Designing a minibinder for 8-oxo-dGTP diphosphatase

The target is 8-oxo-dGTP diphosphatase from Myxococcia.

Target sequence: MRAVSEATLVVVGLVAHGDDRDGAPTWVVTRRGEDTHLPGAWELPGGKVEPGEQPEQALARELHEELGVTLESAAPITFSWHAYPERTVLILFYAVGLSHESPPPTARVAKELRLLNREELLKLEMPPANAPFMRWLENQLP

Starting minibinder sequence: MTEKELRKIVRKMLKEMFEGEKTFGAPIINPPRLLRALAKAIGKTGGKIDTDEDLEKVKEIIIEEYKKMQ

Folding the sequences together gives this model.
Amino acid sequence: MRAVSEATLVVVGLVAHGDDRDGAPTWVVTRRGEDTHLPGAWELPGGKVEPGEQPEQALARELHEELGVTLESAAPITFSWHAYPERTVLILFYAVGLSHESPPPTARVAKELRLLNREELLKLEMPPANAPFMRWLENQLP
Amino acid sequence: MTEKELRKIVRKMLKEMFEGEKTFGAPIINPPRLLRALAKAIGKTGGKIDTDEDLEKVKEIIIEEYKKMQ
Repeated sequence: MRAVSEATLVVVGLVAHGDDRDGAPTWVVTRRGEDTHLPGAWELPGGKVEPGEQPEQALARELHEELGVTLESAAPITFSWHAYPERTVLILFYAVGLSHESPPPTARVAKELRLLNREELLKLEMPPANAPFMRWLENQLP
Repeated sequence: MTEKELRKIVRKMLKEMFEGEKTFGAPIINPPRLLRALAKAIGKTGGKIDTDEDLEKVKEIIIEEYKKMQ
């Protein structure tokens, strides 16, 4: 009989906000605080899906808690199935559209918030579980 | 895509997720629709899969949700 393991379901958002000085789109990243597994690392905003919660509900809740924004749409991008020694994680990556009435993003939980364009995102050292997202990003036209 | 082709893709994907390398990501072909179906299936099952019966249930839910979309 083959054993299968439980996975932790995580949702993260590629949240478009603003442009750089050349008019290229920028997206929200946040920096971890001292209380996290990898303090000081940059990451996409998001979090765990709670029992009974649909992934898009969790994403809306997490983005509101972390950034103060109101999610209007979430379109799936890719996923990552990543095995850590202590658990496996399924990360769902979404392209996020904010409500026109949404406040701008702020760092309500994280230590710092930045708006990065595609080139800057590709240069980030993200945790290994984000590799499928980084490969997807590399394949998007500049 | 035919249902037979879809079932082959889903079977391969699930095999890689549960038996494969440390990190697995979505195939490039039609990832938005398949990803949404995967997300729906994980949402409905709570992401807890302990038996082969659970795995078959997840597979069938993915197929069902995919077929409902467009």

All structures and binding effects here are computed estimates that only experiments could confirm.

The first step makes the binder substitutions M17E, L38K and I49P. M17 in helix 1 packs against target F79 and W81 and hydrogen-bonds to W81, L38 in helix 2 touches target F79 and L90, and I49 has no regular partner. The variant is a poorer predicted binder, with no reliable placement. Charges probably suit this hydrophobic patch badly, though the proline may contribute.

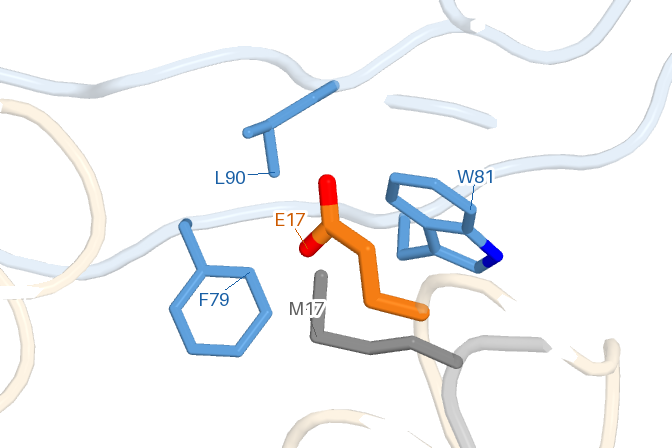
M17E overlaid on the earlier pose near target F79, W81 and L90, with the old side chain gray, the new one orange and target residues blue. Each close-up shows one of several predicted models, with close polar atoms joined by dashes; a bond that most other predictions lack is treated as absent in the text.

Next come T23F, R36H and L55I. Binder loop residue T23 hydrogen-bonds to target H82 and touches P132, R36 in helix 2 grazes target P76, and L55 in helix 3 makes no lasting contact. The modelled interaction gets weaker, and the pose is uncertain. Phenylalanine lacks threonine's hydroxyl and needs more room, which may explain it.

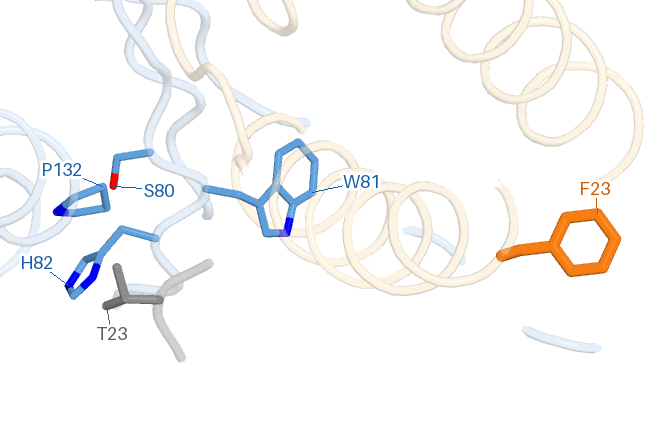
T23F overlaid on the earlier pose near target H82 and P132.

The third step combines K22P, F24D and G43Q. Binder loop residues K22 and F24 form backbone hydrogen bonds with target A83 and W81 respectively, and F24 touches target F79; G43 in helix 2 has no partner. This design is expected to be a much stronger binder and becomes the parent sequence. The pose shifts, and positions 22 and 24 let go. Q43 now lies against target L9 and P55 and hydrogen-bonds to the E53 backbone, while binder R36 reaches the target A74 backbone and binder I49 meets target W81. Better anchoring of helix 2 plausibly outweighs the lost loop contacts.

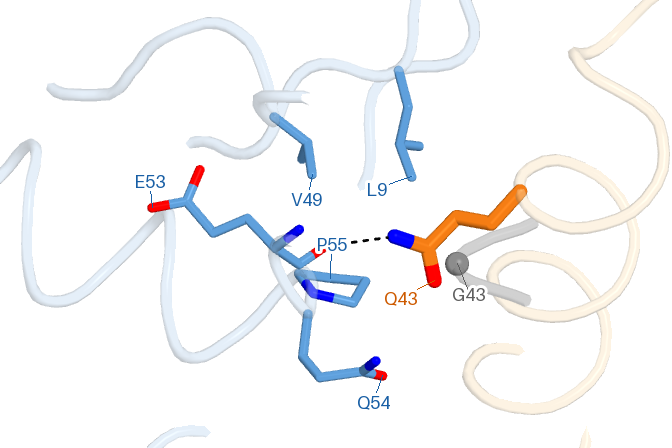
G43Q beside target L9, E53 and P55.

E16H, R36Q and Q43Y follow. Binder E16 only brushes target F79, whereas R36 forms a salt bridge with target E56, bonds to the A74 backbone and rests on P76. Q43 holds its new site. The modelled interaction gets much weaker, with no dependable pose. Glutamine cannot form the salt bridge and tyrosine lacks the amide, so both anchors are probably disturbed.

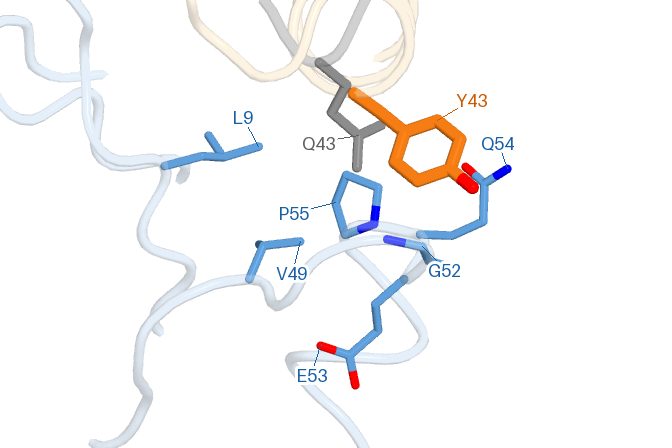
Q43Y beside target L9, E53 and P55.

Step five tries R36K, Q43G and D50K, changing the same two anchors and a binder loop aspartate that touches target V4. The result is a far poorer predicted binder. In a shifted pose, K36 keeps only target P76, G43 skims the surface, and K50 forms a salt bridge with target E6. Positive charge alone seems insufficient at 36, perhaps because lysine lacks arginine's reach and broad hydrogen-bonding head.

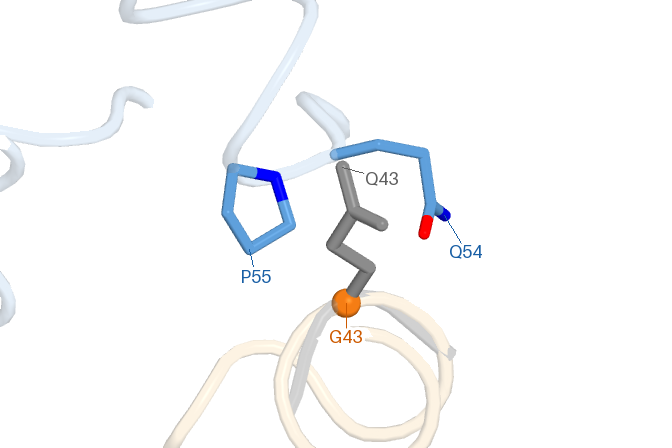
Q43G near target Q54 and P55, with the old binder overlaid on the new pose.

P32W, L38F and Q43L all fall in binder helix 2, where P32 touches target P76, L38 covers F79 and L90, and Q43 bonds to E53. The variant is expected to be a much weaker binder and has no trustworthy placement. The larger rings may crowd the interface, and leucine cannot supply glutamine's side-chain hydrogen bond.

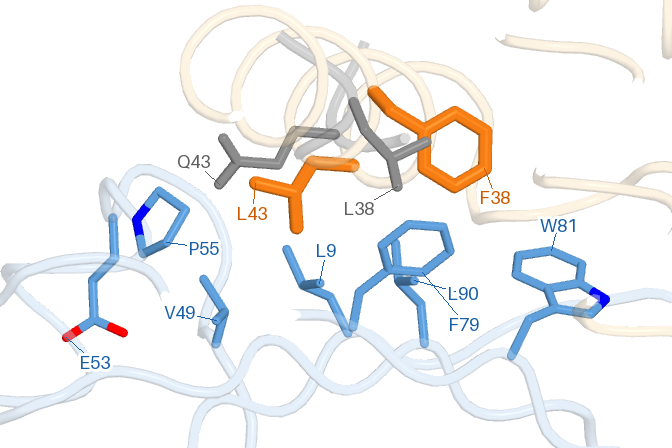
Q43L and L38F near target L9, E53, P55, F79 and L90.

Step seven brings I28G, L35I and I42V. Binder loop residue I28 has no steady partner; in helix 2, L35 lies along target P76 to F79, and I42 touches target W81 and L90. The modelled interaction gets stronger, and all three enter the parent sequence. I35 gives up target I77, while V42 adds target L9. Compact, branched hydrophobic side chains may fit these strands more snugly, although the glycine could also help by freeing the loop.

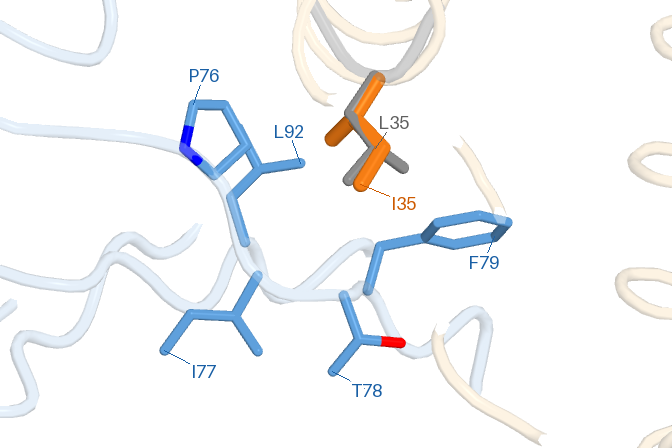
L35I against target P76, I77, T78 and F79.

K12E, I29A and D54E alter binder helix 1, the long loop and helix 3, at positions without regular target contact. This is a poorer predicted binder. The new residues find no partners either, and binder F18 loses target W81. The contacts offer no clear cause.

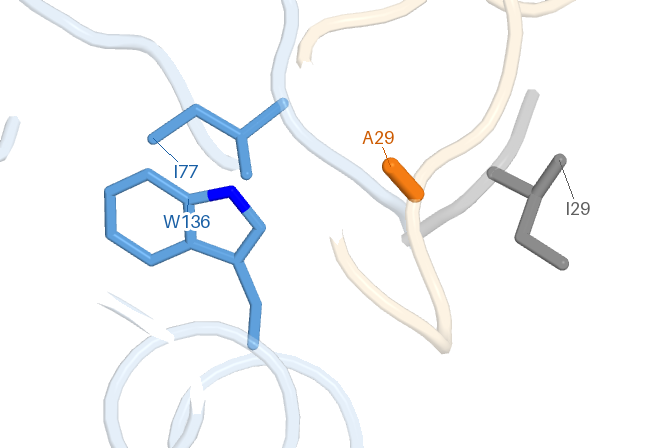
I29A near target I77 and W136.

Step nine pairs I29A with F18R, V58M and K67F. Only binder F18, in helix 1, touches the target, at W81; positions 58 and 67 lie in helix 3. The design is a better predicted binder, and the parent sequence takes all four. None of the new residues holds the target, so the contacts leave the gain unexplained. I29A appears in both a loss and a gain, showing how little a combined step says about one substitution.

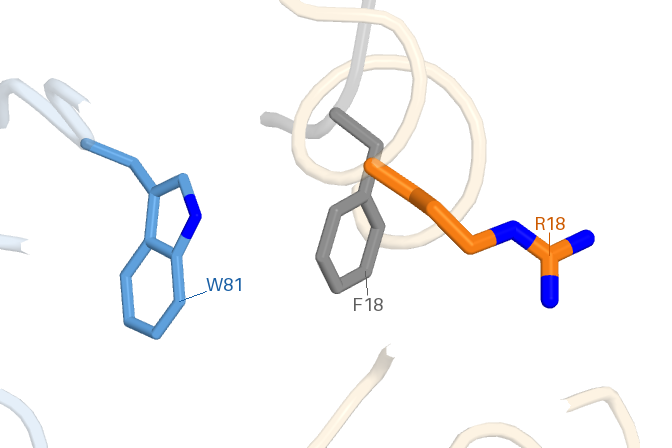
F18R near target W81.

The next substitutions are M17D, K40E and Q43N. Binder M17 rests on target F79 and W81, K40 in helix 2 grazes target Q54, and Q43 occupies its site by L9, E53 and P55. The modelled interaction becomes far weaker, leaving the pose unresolved. Aspartate puts charge beside aromatic rings, and asparagine may be too short to reach the target backbone.

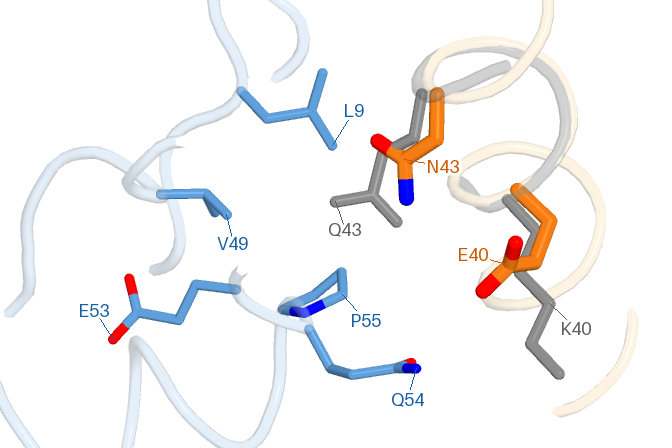
Q43N and K40E overlaid on the earlier pose near target E53, Q54 and P55.

Step eleven introduces A26N, R36F and G47Y. Binder loop residues A26 and G47 brush target N139 and W81 respectively, while R36 pairs with target E56. A much weaker binder is expected. F36 touches E56 without a salt bridge, and N26 has no partner. Y47 meets target A7 and W81, but binder V42 loses target L9 and W81, and binder G46 loses its backbone bond to A7. The added ring may displace its neighbors, compounding the loss of arginine.

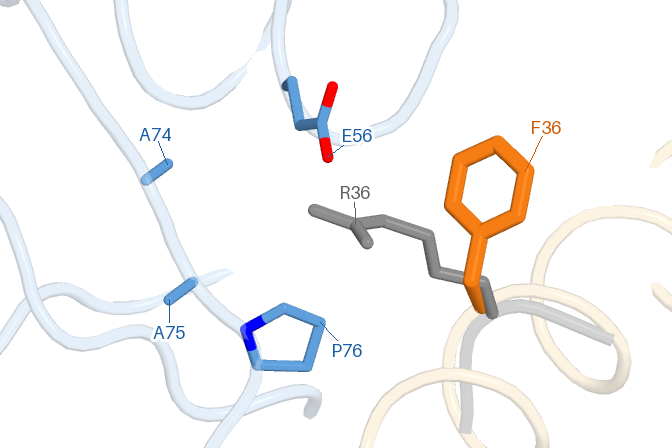
R36F beside target E56, A74 and P76.

With E21K, K59V and I63V, a binder loop residue and two in helix 3 change, none in steady contact with the target. The modelled interaction gets stronger, and these join the parent sequence. The replacements also stay clear, and binder V42 loses target W81. An effect on the binder's own fold or charge is possible, but the contacts do not show why.

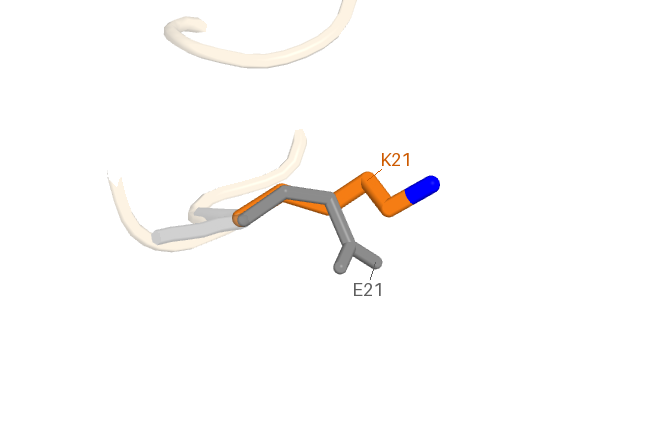
E21K, with no target residue close enough to draw.

D24E, P27N, G47V and K48Q lie in binder loops. D24 grazes target T78 and R135, P27 rests on target N139, G47 brushes target W81, and K48 has no partner. The variant is a much poorer predicted binder. E24 gains a salt bridge with target R135, N27 keeps N139, and V47 and Q48 make only glancing contact. Binder G28 and N30 gain hydrogen bonds, but M17 and T23 lose their packing or bond with target F79. The loop seems to trade away more valuable contacts than it gains.

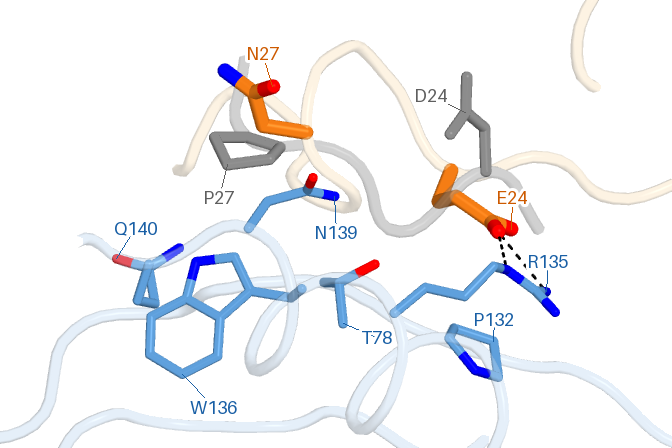
P27N and D24E near target P132, R135 and N139.

Step fourteen consists of R11E, Q43A and D50K. Binder R11 and D50 have no regular partners in this parent sequence, while Q43 touches target L9, E53 and P55. The modelled interaction gets much weaker. A43 only grazes L9, and the other two remain unpaired. Because only position 43 changes its contacts, this points toward glutamine's importance, although the charge reversals could matter too.

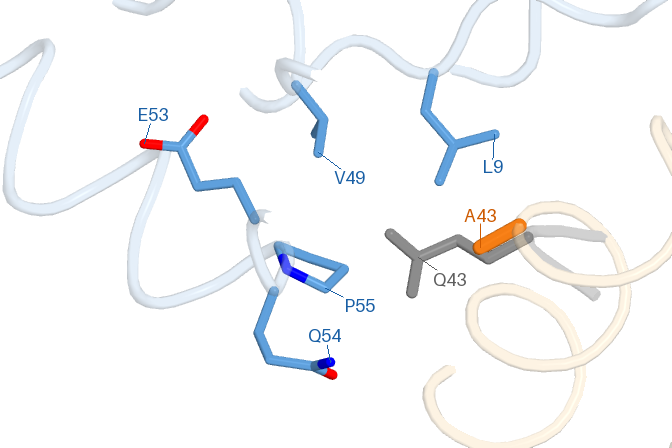
Q43A near target L9, E53 and P55.

T23N, G25L, A26M and I35K come next. Binder T23 now bonds to the target F79 backbone and touches P132, G25 and A26 skim the surface around target R135, and I35 covers target P76 and T78. This variant is expected to be a far weaker binder, and no convincing pose emerges. Bulk may crowd the loop, while lysine brings charge to a site that has suited leucine and isoleucine.

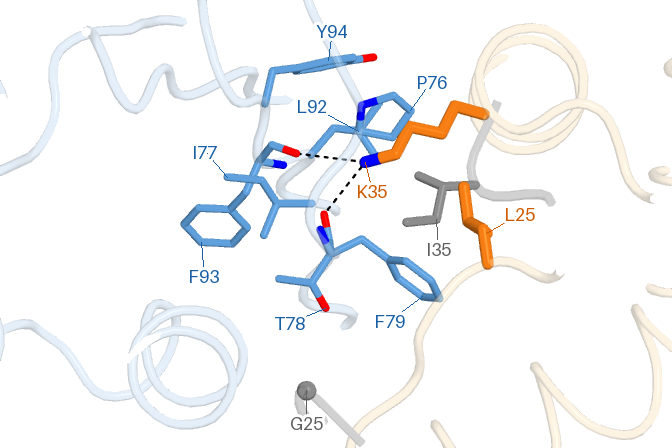
I35K and G25L near target P76, T78 and F79.

Step sixteen applies A26N, P27V, R36K and L38R. Binder A26 and P27 lie by target R135 and N139, R36 engages target E56, and L38 packs against target F79 and L90. The outcome is a far poorer predicted binder of uncertain placement. Lysine at 36 and charge at 38 each echo earlier losses, and either could be responsible.

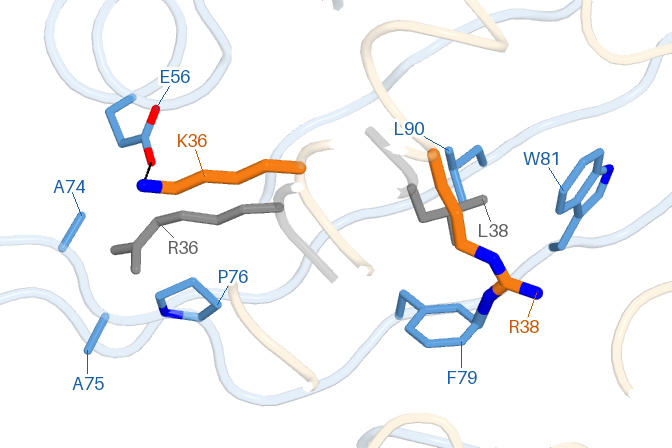
R36K and L38R near target E56, A74, F79 and L90.

M17F, R36Q, L38Q and K40A replace binder residues touching target F79 and W81 (M17), E56, A74 and P76 (R36), F79 and L90 (L38), and, lightly, Q54 (K40). The modelled interaction gets far weaker. F17 leaves F79 for a patch around target W81, H82 and A83, Q38 bonds to W81 but loses L90, Q36 only grazes its site, and A40 has no partner. Binder T23 also releases target F79 and P132. The new contacts apparently cannot repay these losses.

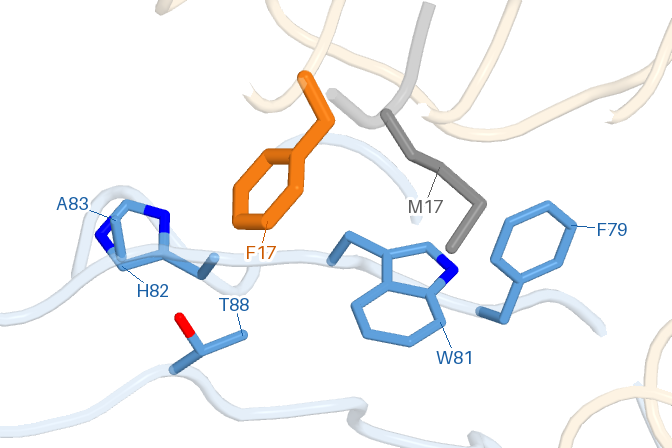
M17F among target F79, W81, H82, A83 and T88.

Step eighteen makes D24W, K40S and Q43Y. Binder D24 brushes target T78 and R135, K40 grazes target Q54, and Q43 bonds to the target E53 backbone. The design is a much poorer predicted binder. The pose moves: W24 lies along target I77 to F79, S40 has no partner, and Y43 merely skims target L9 and P51. Binder T23 loses its bond to target F79. Added aromatic packing seems a poor exchange for these hydrogen bonds.

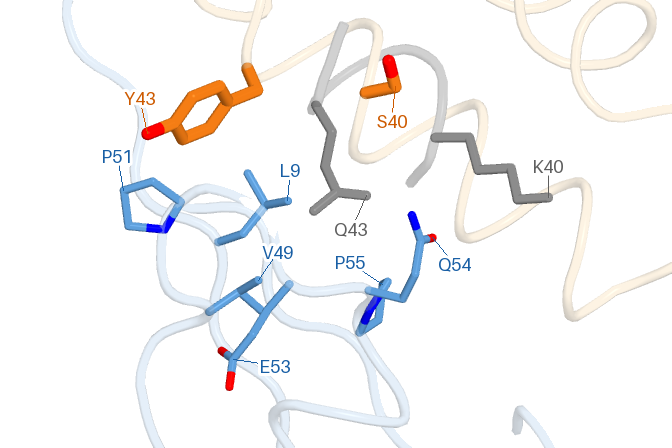
Q43Y and K40S near target L9, P51, E53 and Q54.

The best design is the parent sequence from step twelve, which accumulates the substitutions of steps three, seven, nine and twelve. It is a far better predicted binder than the start, with a confidently modelled interface.

Final sequence: MTEKELRKIVRKMLKEMREGKPTDGAPGANPPRLIRALAKAVQKTGGKIDTDEDLEKMVEIIVEEYFKMQ

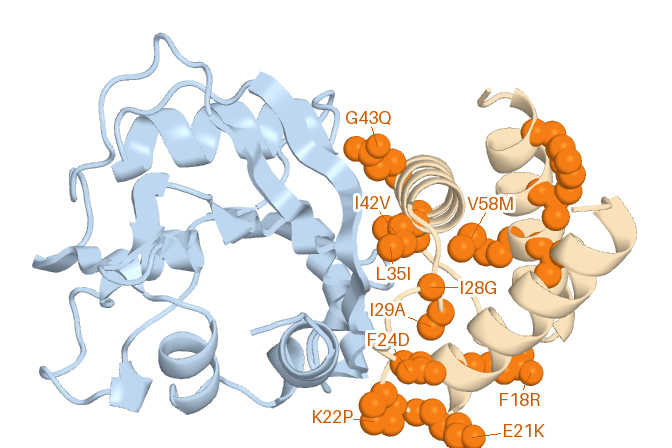
The final complex, with the target pale blue, the binder pale orange and side chains that differ from the start as orange spheres.

The predictions favor a binder that covers the target's exposed strands with moderately sized, mostly hydrophobic side chains. Binder M13, M17 and L38 gather around target F79, with M17 and I49 on W81. Binder P32 and I35 cover target P76, A39 meets L92, and V42 meets L9 and L90. Polar anchors border this patch: binder R36 pairs with target E56 and the A74 backbone, and Q43 packs against L9 and P55 while bonding to the E53 backbone. In the loops, binder T23 and G46 bond to the backbones of target F79 and A7, and P27 rests on target N139.

The predictions disfavor replacing the arginine at binder position 36 or the glutamine at 43, even with close relatives. They also disfavor charge at 17, 35 and 38, and bulky additions in helix 2 or the contacting loops. Since substitutions always come in groups, these preferences are inferences, best supported at 36 and 43, where every replacement tried accompanies weaker predicted binding.